# Exploring a minibinder for a Variovorax response regulator

The target is a response regulator receiver domain-containing protein from Variovorax.

Target sequence: MSLVTILVEDNQAIRENLLAAMDELTDLDVVATAETAAQAACALDAYSQSWDLAVVDLFLKQGSGLTVLKACQERPPDRHVLVLTNYPTPDIRRRCMDLGADAVFDKSTELEAFFDRCNDYARETSRRRQTQPARAPVMTPRAF

Starting binder: SRAEHQELMDFYVDLFNSLQPEMREKLTEEEYEAFTARAEGLVARYNAGDVSALDDFNDLMRDLFAAMAR

The two are predicted to dock like this:
Amino acid sequence: MSLVTILVEDNQAIRENLLAAMDELTDLDVVATAETAAQAACALDAYSQSWDLAVVDLFLKQGSGLTVLKACQERPPDRHVLVLTNYPTPDIRRRCMDLGADAVFDKSTELEAFFDRCNDYARETSRRRQTQPARAPVMTPRAF
Amino acid sequence: SRAEHQELMDFYVDLFNSLQPEMREKLTEEEYEAFTARAEGLVARYNAGDVSALDDFNDLMRDLFAAMAR
């Protein structure tokens, strides 16, 4: 089972590396990318009936990832929001969790843990959806 | 809203201050002083009613992370 995933990351090199690693190491279906808080809101709205996972950087080209977290704060328990960001201090981690993030990961030191969490969610979703047919991965995410 | 803007400014200021040890470790003295002055200027602009200082603080944080990563 693939998780319908929206990736909010403004750095092109990092975004391309994450997309490649997610395709190789996870069972995610990244259907959309966004570089700004406004684009993230548009992507979340465009996939409002289908997204399972949002991966959010806090420091975006325009706007704050905290705004994206607040927009996702009230959601069904089977929709997940993970923060993947630079220098997540204990205070940043606490603030993100208070805004409803499921977990926070450091982009430079915690990528393995991040991928493990994504795969945990994919397994959890597969158990919940045992009778649903698998969806083919999207080859190229829609850029918003 | 005014309360949401203040919450975000407080977030940026708290974050900047919590990174002081990392800044002192990874930045030159000149860089450290420049980022500190820049942050102080943004707080002053915000307190004077300029909410665009919030976006500029976000840019400051992105520049700071890039400087500390080299």

Every structure and every effect on binding described here comes from computation, not experiment.

## L8F and L15A

Problem: In binder helix 1, Leu8 grazes target Ser64 and Leu66, while Leu15 rests against target Phe59 and Ile92. What happens when the first grows and the second shrinks?

Solution: The variant ranks far better and becomes the template, the design on which further replacements are made. Binder Phe8 lies against target Leu66 and Thr67, Ala15 still meets target Ile92, and binder Tyr12 gains a hydrogen bond to target Ser64. The helix may sit more snugly, though neither replacement can be credited alone.

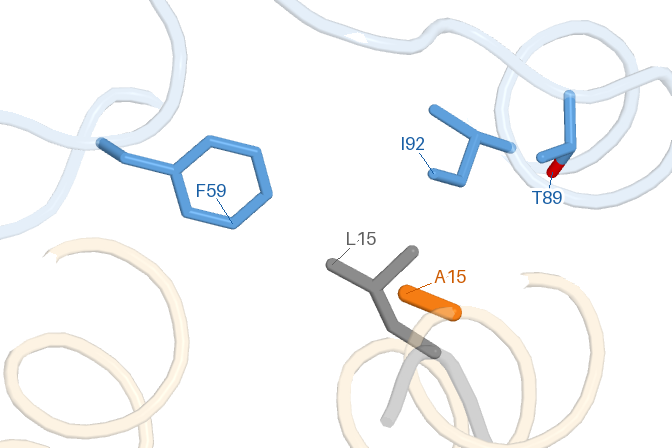
L15A with target Phe59, Thr89 and Ile92, showing the old side chain in gray, the new in orange and target residues in blue. The close-ups each come from a single predicted structure, whose polar contacts are dashed; the discussion ignores those that don't recur across predictions.

## S18N

Problem: Ser18, in binder helix 1, hydrogen-bonds to target Thr89 and touches target Asp91. How does a larger polar residue fare?

Solution: Computed binding drops sharply, so the template stays. Asn18 touches target Thr89 but loses the hydrogen bond, suggesting that the short hydroxyl fits this spot better.

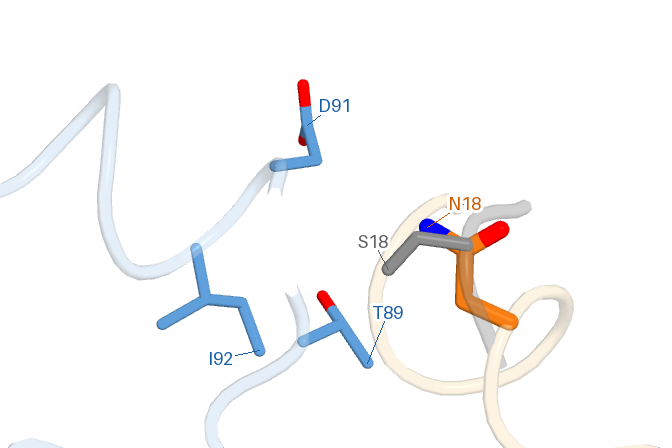
S18N beside target Thr89, Asp91 and Ile92.

## Y12V and N58Y

Problem: Binder Tyr12 contacts target Phe59, Ser64 and Leu66, while Asn58, in binder helix 3, hydrogen-bonds to the backbone of target Leu60. What if position 12 loses a ring and 58 gains one?

Solution: This is a much poorer predicted binder and is set aside. The pose shifts, Val12 makes no lasting contact, and Tyr58 trades the backbone bond for one to target Asp10. Either replacement could disturb how the helices sit.

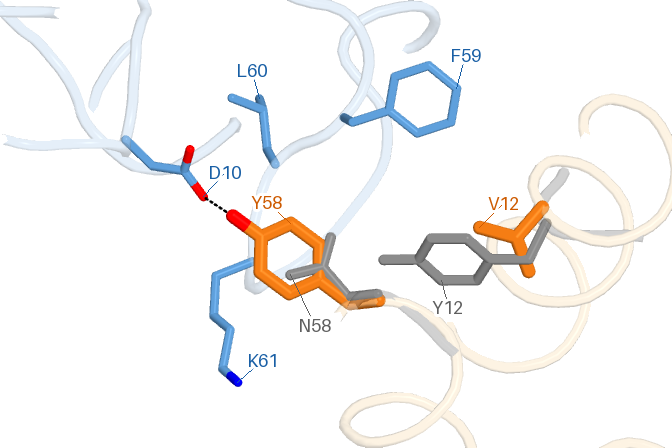
N58Y and Y12V with target Asp10, Phe59, Leu60 and Lys61, the old binder overlaid on the new pose.

## F65I

Problem: Phe65, in binder helix 3, lies against target Phe59, Asn86 and Tyr87. How does a branched aliphatic side chain compare?

Solution: It ranks better, and Ile65 joins the template. It meets the same target residues, while binder Asn58 gains a hydrogen bond to the backbone of target Gly63. Less bulk probably lets the helix settle while still covering the target's aromatic rings.

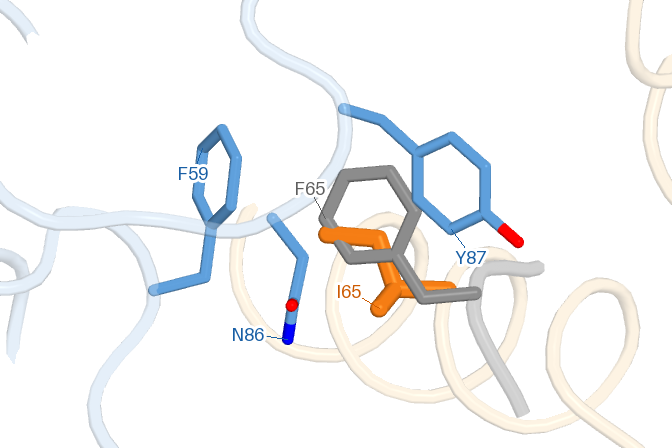
F65I against target Phe59, Asn86 and Tyr87.

## E7M and D10Q

Problem: Binder Glu7 forms a salt bridge with target Lys70 and touches target Leu99; binder Asp10 brushes target Arg95. What follows from neutralizing both?

Solution: The variant is predicted to bind much more weakly and is dropped. Met7 keeps the same neighbors without the salt bridge, and Gln10 has no stable partner. Losing negative charge beside a positive patch is the likely cost.

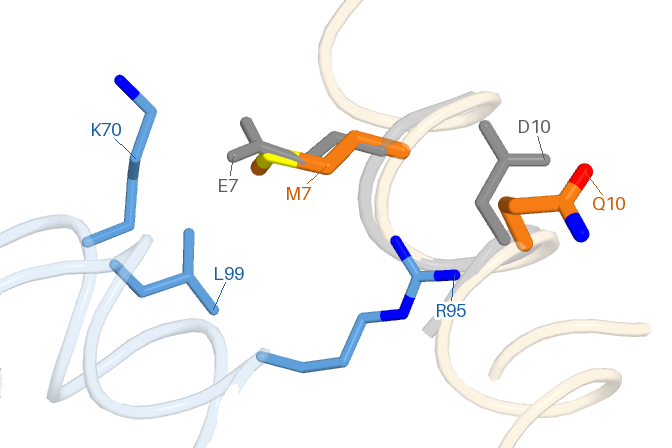
E7M and D10Q near target Lys70, Arg95 and Leu99.

## F8L and F11W

Problem: Binder Phe8 contacts target Leu66, Thr67 and Lys70. Binder Phe11 nests among target Leu58, Phe59, Leu66, Arg95, Cys96 and Leu99. What does shifting bulk from 8 to 11 do?

Solution: It ranks far worse, leaving the template unchanged. Leu8 only skims the surface, and Trp11 gains target Ile92 but loses target Phe59, Cys96 and Leu99. Poorer packing at either position could be responsible.

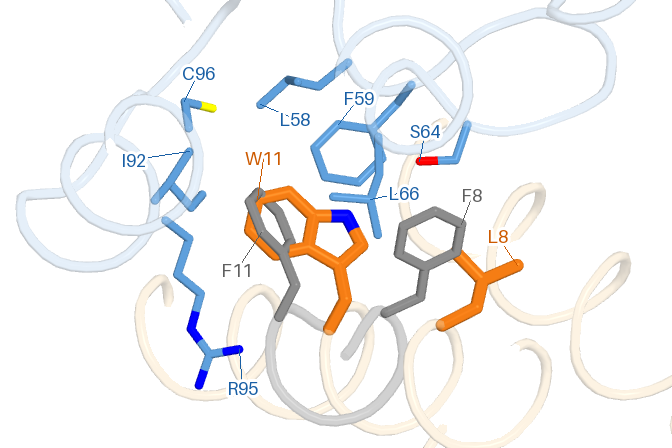
F11W and F8L with target residues including Phe59, Leu66 and Arg95.

## E22Q and R62N

Problem: Binder Glu22 touches target Tyr87. Arg62, in binder helix 3, forms a salt bridge with target Asp10, hydrogen-bonds to the backbone of target Phe59 and lies along target Leu60 and Lys61. Do these charges matter?

Solution: Computed binding is about level, and the template stays. Gln22 makes only glancing contacts, while Asn62 touches target Phe59 and bonds to the backbone of target Leu60. The salt bridge appears dispensable.

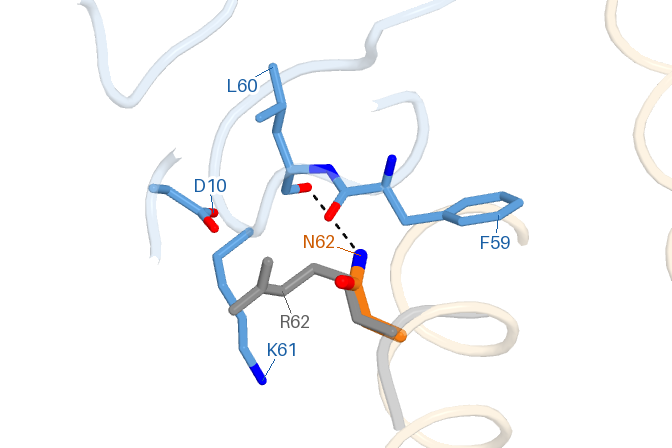
R62N beside target Asp10, Phe59, Leu60 and Lys61.

## E7I and M68Y

Problem: Binder Glu7 pairs with target Lys70. Met68, near the binder's end, leans on target Tyr87 and hydrogen-bonds to it through its own backbone. How do isoleucine and tyrosine compare?

Solution: The variant ranks worse and is not kept. Ile7 scarcely reaches target Leu99, and Tyr68 touches target Tyr87 without the backbone bond. Either lost polar interaction may explain the decline.

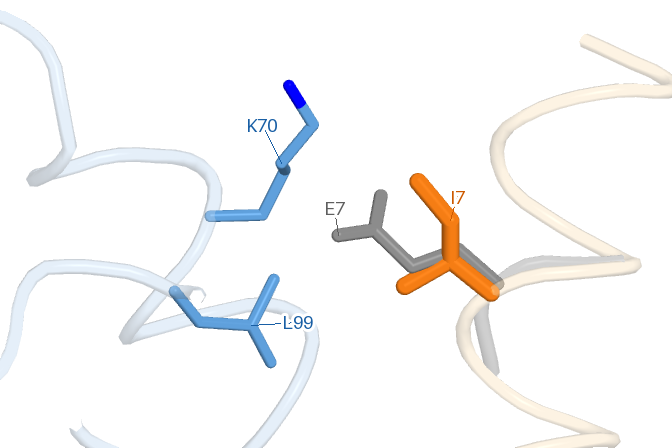
E7I near target Lys70 and Leu99.

## R62L and A69M

Problem: Binder Arg62 pairs with target Asp10, and binder Ala69 just reaches target Tyr87. What if both become more hydrophobic?

Solution: The ranking hardly moves, so the template stands. Leu62 contacts target Phe59 and Lys61, and Met69 meets target Asn86 and Tyr87. The added packing may offset the lost salt bridge, or neither may matter much.

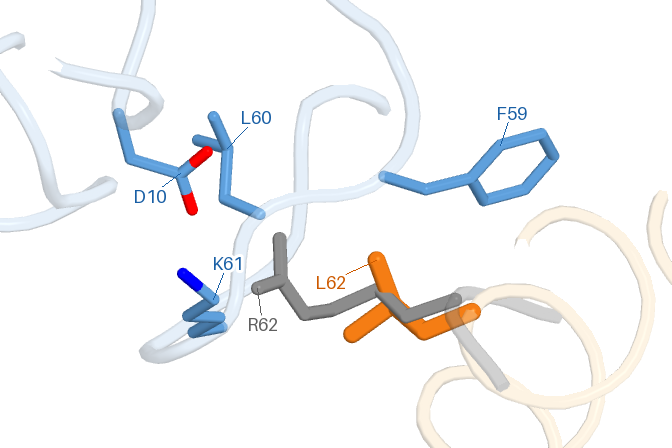
R62L with target Asp10, Phe59, Leu60 and Lys61.

## Y12F and R62V

Problem: Binder Tyr12 hydrogen-bonds to target Ser64, and binder Arg62 bridges to target Asp10. What happens without either polar group?

Solution: Predicted binding is much the same, and the template is retained. Phe12 still lies against target Phe59 and Leu66, while Val62 touches only target Phe59. The ring at 12 seems more important than its hydroxyl.

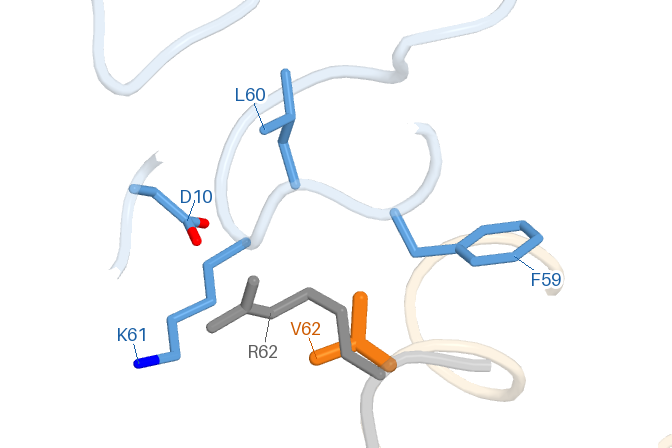
R62V near target Asp10, Phe59, Leu60 and Lys61.

## D14P and S18A

Problem: In binder helix 1, Asp14 forms a salt bridge with target Arg95, and Ser18 bonds to target Thr89. What do proline and alanine do here?

Solution: They give a far poorer predicted binder, which is discarded. Pro14 grazes target Asp91, and Ala18 meets target Thr89 without a hydrogen bond. Beyond those losses, proline may distort the helix, since binder Phe8 also loses contacts.

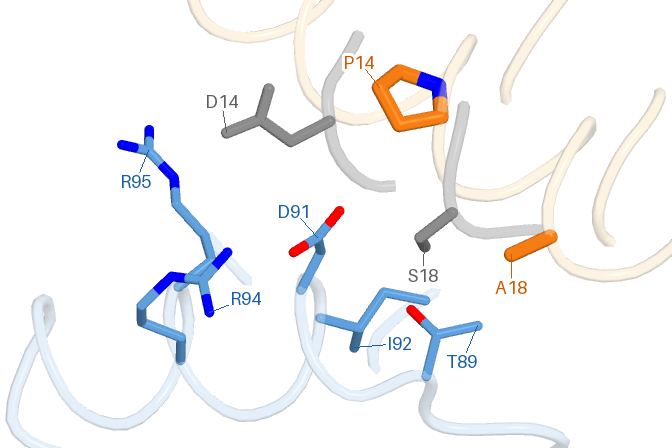
S18A and D14P with target residues including Thr89, Asp91 and Arg95.

## F11K and M61L

Problem: Binder Phe11 occupies the pocket around target Leu66 and Arg95, and Met61, in binder helix 3, touches target Phe59. How do lysine and leucine fare?

Solution: The variant ranks far worse and is dropped. It cannot be placed reliably on the target, so contacts offer no explanation. Burying a charge in a largely nonpolar pocket is a plausible cause, though M61L may contribute.

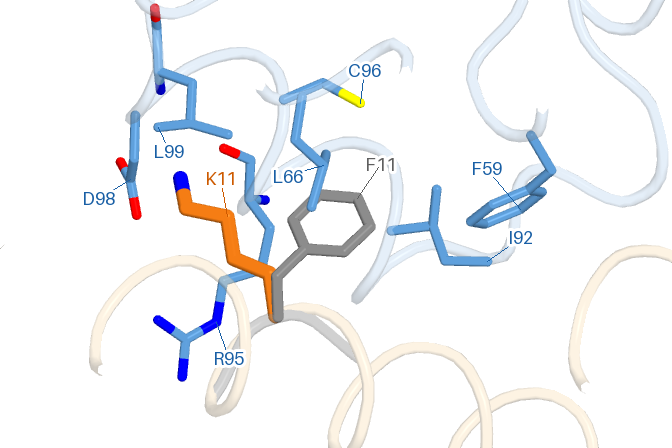
F11K overlaid on the template's pose, with target residues including Phe59, Leu66 and Arg95.

## F8P and D59N

Problem: Binder Phe8 covers target Leu66, Thr67 and Lys70, whereas binder Asp59 only brushes target Lys61. What is the effect of proline and asparagine?

Solution: Computed binding falls steeply, and neither is kept. Pro8 loses its hold on the target, while Asn59 remains marginal. The missing ring and proline's poor fit in helices are the likely causes.

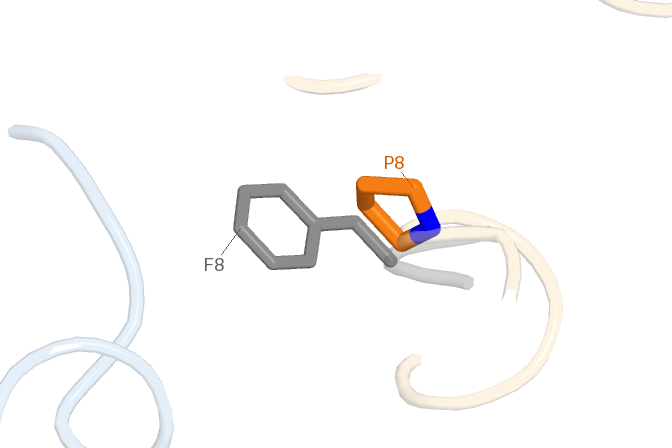
F8P, with the old binder overlaid on the new pose.

## F11R and M61S

Problem: Binder Phe11 and Met61 both contact target Phe59. Can arginine's flat end group and a small serine stand in for them?

Solution: Predicted binding is far weaker, so the template stays. No dependable binding arrangement emerges. Arginine presumably suits a greasy pocket beside target Arg95 poorly, and serine offers less surface for packing.

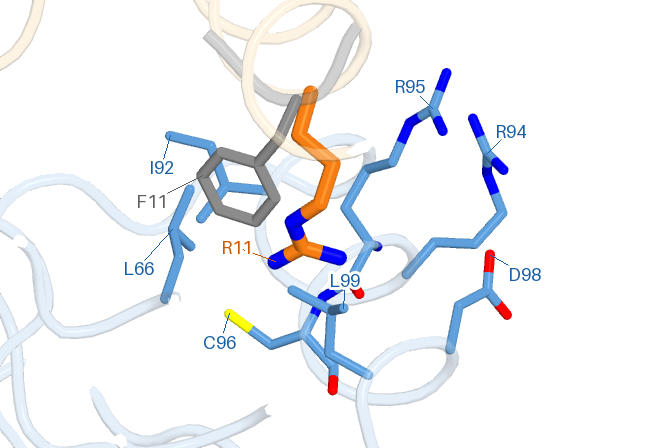
F11R overlaid on the template's pose, with target residues including Leu66, Arg95 and Leu99.

## F11I and R62W

Problem: Binder Phe11 reaches target Leu58, Phe59 and Cys96 within its pocket, and binder Arg62 pairs with target Asp10. What if 11 becomes aliphatic and 62 aromatic?

Solution: This variant ranks far worse and is set aside. Ile11 retains only target Leu66, Arg95 and Leu99. Trp62 hydrogen-bonds to target Asp10 but leaves target Phe59. Since position 62 tolerates other replacements, an underfilled pocket is the likelier cause.

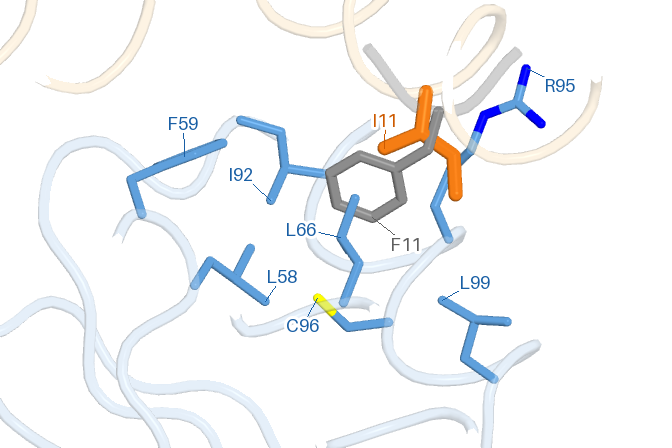
F11I among target residues including Leu58, Phe59, Leu66 and Cys96.

## D14M and A69N

Problem: Binder Asp14 pairs with target Arg95, and binder Ala69 skims target Tyr87. What if the first turns nonpolar and the second polar?

Solution: The variant is predicted to bind more tightly and becomes the template. Met14 lies across target Asp91, Ile92 and Arg95, while Asn69 hydrogen-bonds to target Tyr87. Binder Glu7 now also bridges to target Arg95, perhaps making up for the lost aspartate. Either replacement could supply the gain.

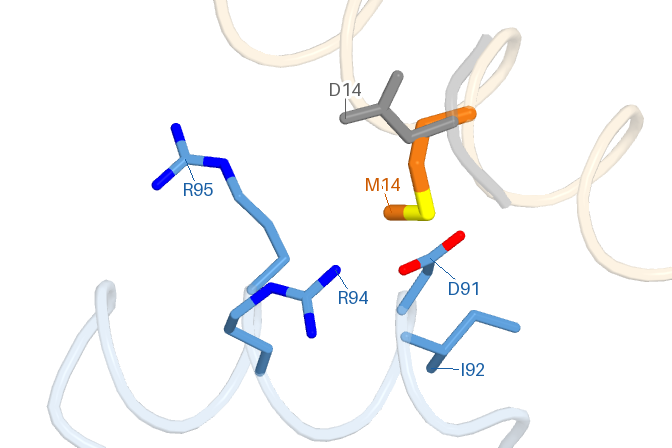
D14M beside target Asp91, Ile92, Arg94 and Arg95.

## F11W

Problem: Binder Phe11 now contacts target Leu58, Phe59, Leu66, Arg95 and Cys96. What does tryptophan do on its own?

Solution: It ranks about the same, and Phe11 stays. Trp11 exchanges target Cys96 for target Ile92, so the pocket apparently accepts either ring. This points to F8L in the earlier pairing, although the template has changed since.

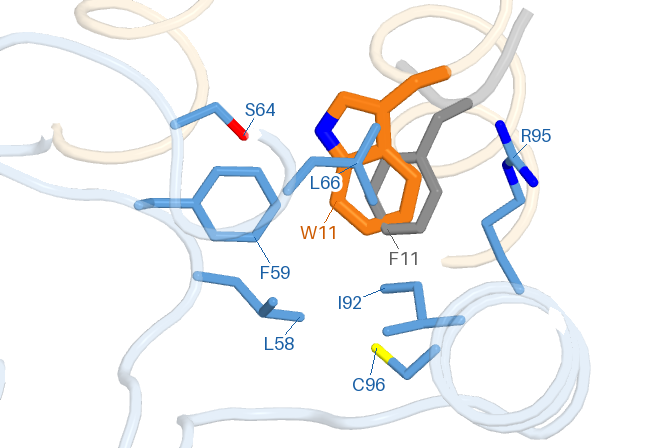
F11W among target residues including Phe59, Ile92 and Cys96.

## E7R and I65V

Problem: Binder Glu7 bridges to target Lys70 and Arg95, and binder Ile65 meets target Phe59, Asn86 and Tyr87. What comes of reversing one's charge and trimming the other?

Solution: Computed binding goes down, and the template holds. Arg7 puts a positive charge near target Lys70, and Val65 no longer reaches target Phe59. Both repulsion and lost packing may contribute.

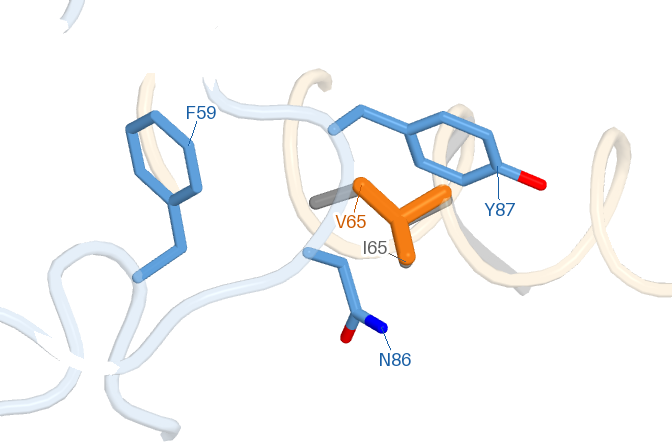
I65V with target Phe59, Asn86 and Tyr87.

## F11W and N69Q

Problem: Binder Phe11 fills the pocket by target Leu66, and binder Asn69 bonds to target Tyr87. What if both grow?

Solution: Predicted binding is essentially unchanged, and neither is adopted. Trp11 again reaches target Ile92, while Gln69 touches target Tyr87 and moves its hydrogen bond to target Asn86. Preserving each position's chemistry seems sufficient.

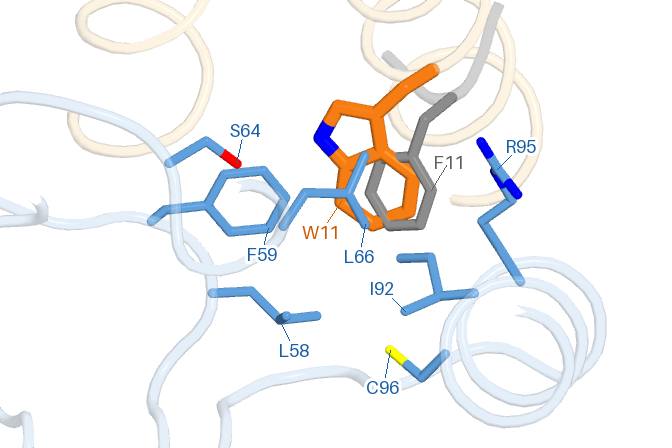
F11W with target residues including Leu58, Leu66 and Ile92.

## The resulting design

The best design carries L8F, D14M, L15A, F65I and A69N, and ranks far better than the start.

Final binder: SRAEHQEFMDFYVMAFNSLQPEMREKLTEEEYEAFTARAEGLVARYNAGDVSALDDFNDLMRDLIAAMNR

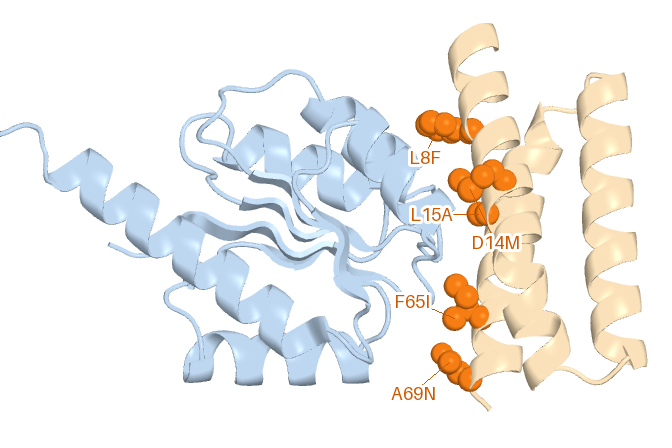
The final complex, with the target pale blue, the binder pale orange and side chains that differ from the start as orange spheres.

## What this target wants from a binder

On binder helix 1, the predictions favor aromatic rings: Phe8 over target Leu66 and Thr67, phenylalanine or tryptophan at 11 in the nonpolar pocket, and tyrosine or phenylalanine at 12 against target Phe59. They also favor Glu7 facing target Lys70 and Arg95, and Ser18 bonding to target Thr89. Binder Met14 and a small Ala15 suit the surface around target Ile92, though each is tested only in a pair.

On binder helix 3, they favor Ile65 against target Phe59 and Tyr87. Paired replacements also support Asn58 bonding to the target backbone, Met68, and an amide at 69. Binder position 62 is permissive despite its salt bridge.

The predictions argue against charged or smaller aliphatic residues at binder position 11, proline within helix 1, losing the acid at 7, and replacing the serine at 18.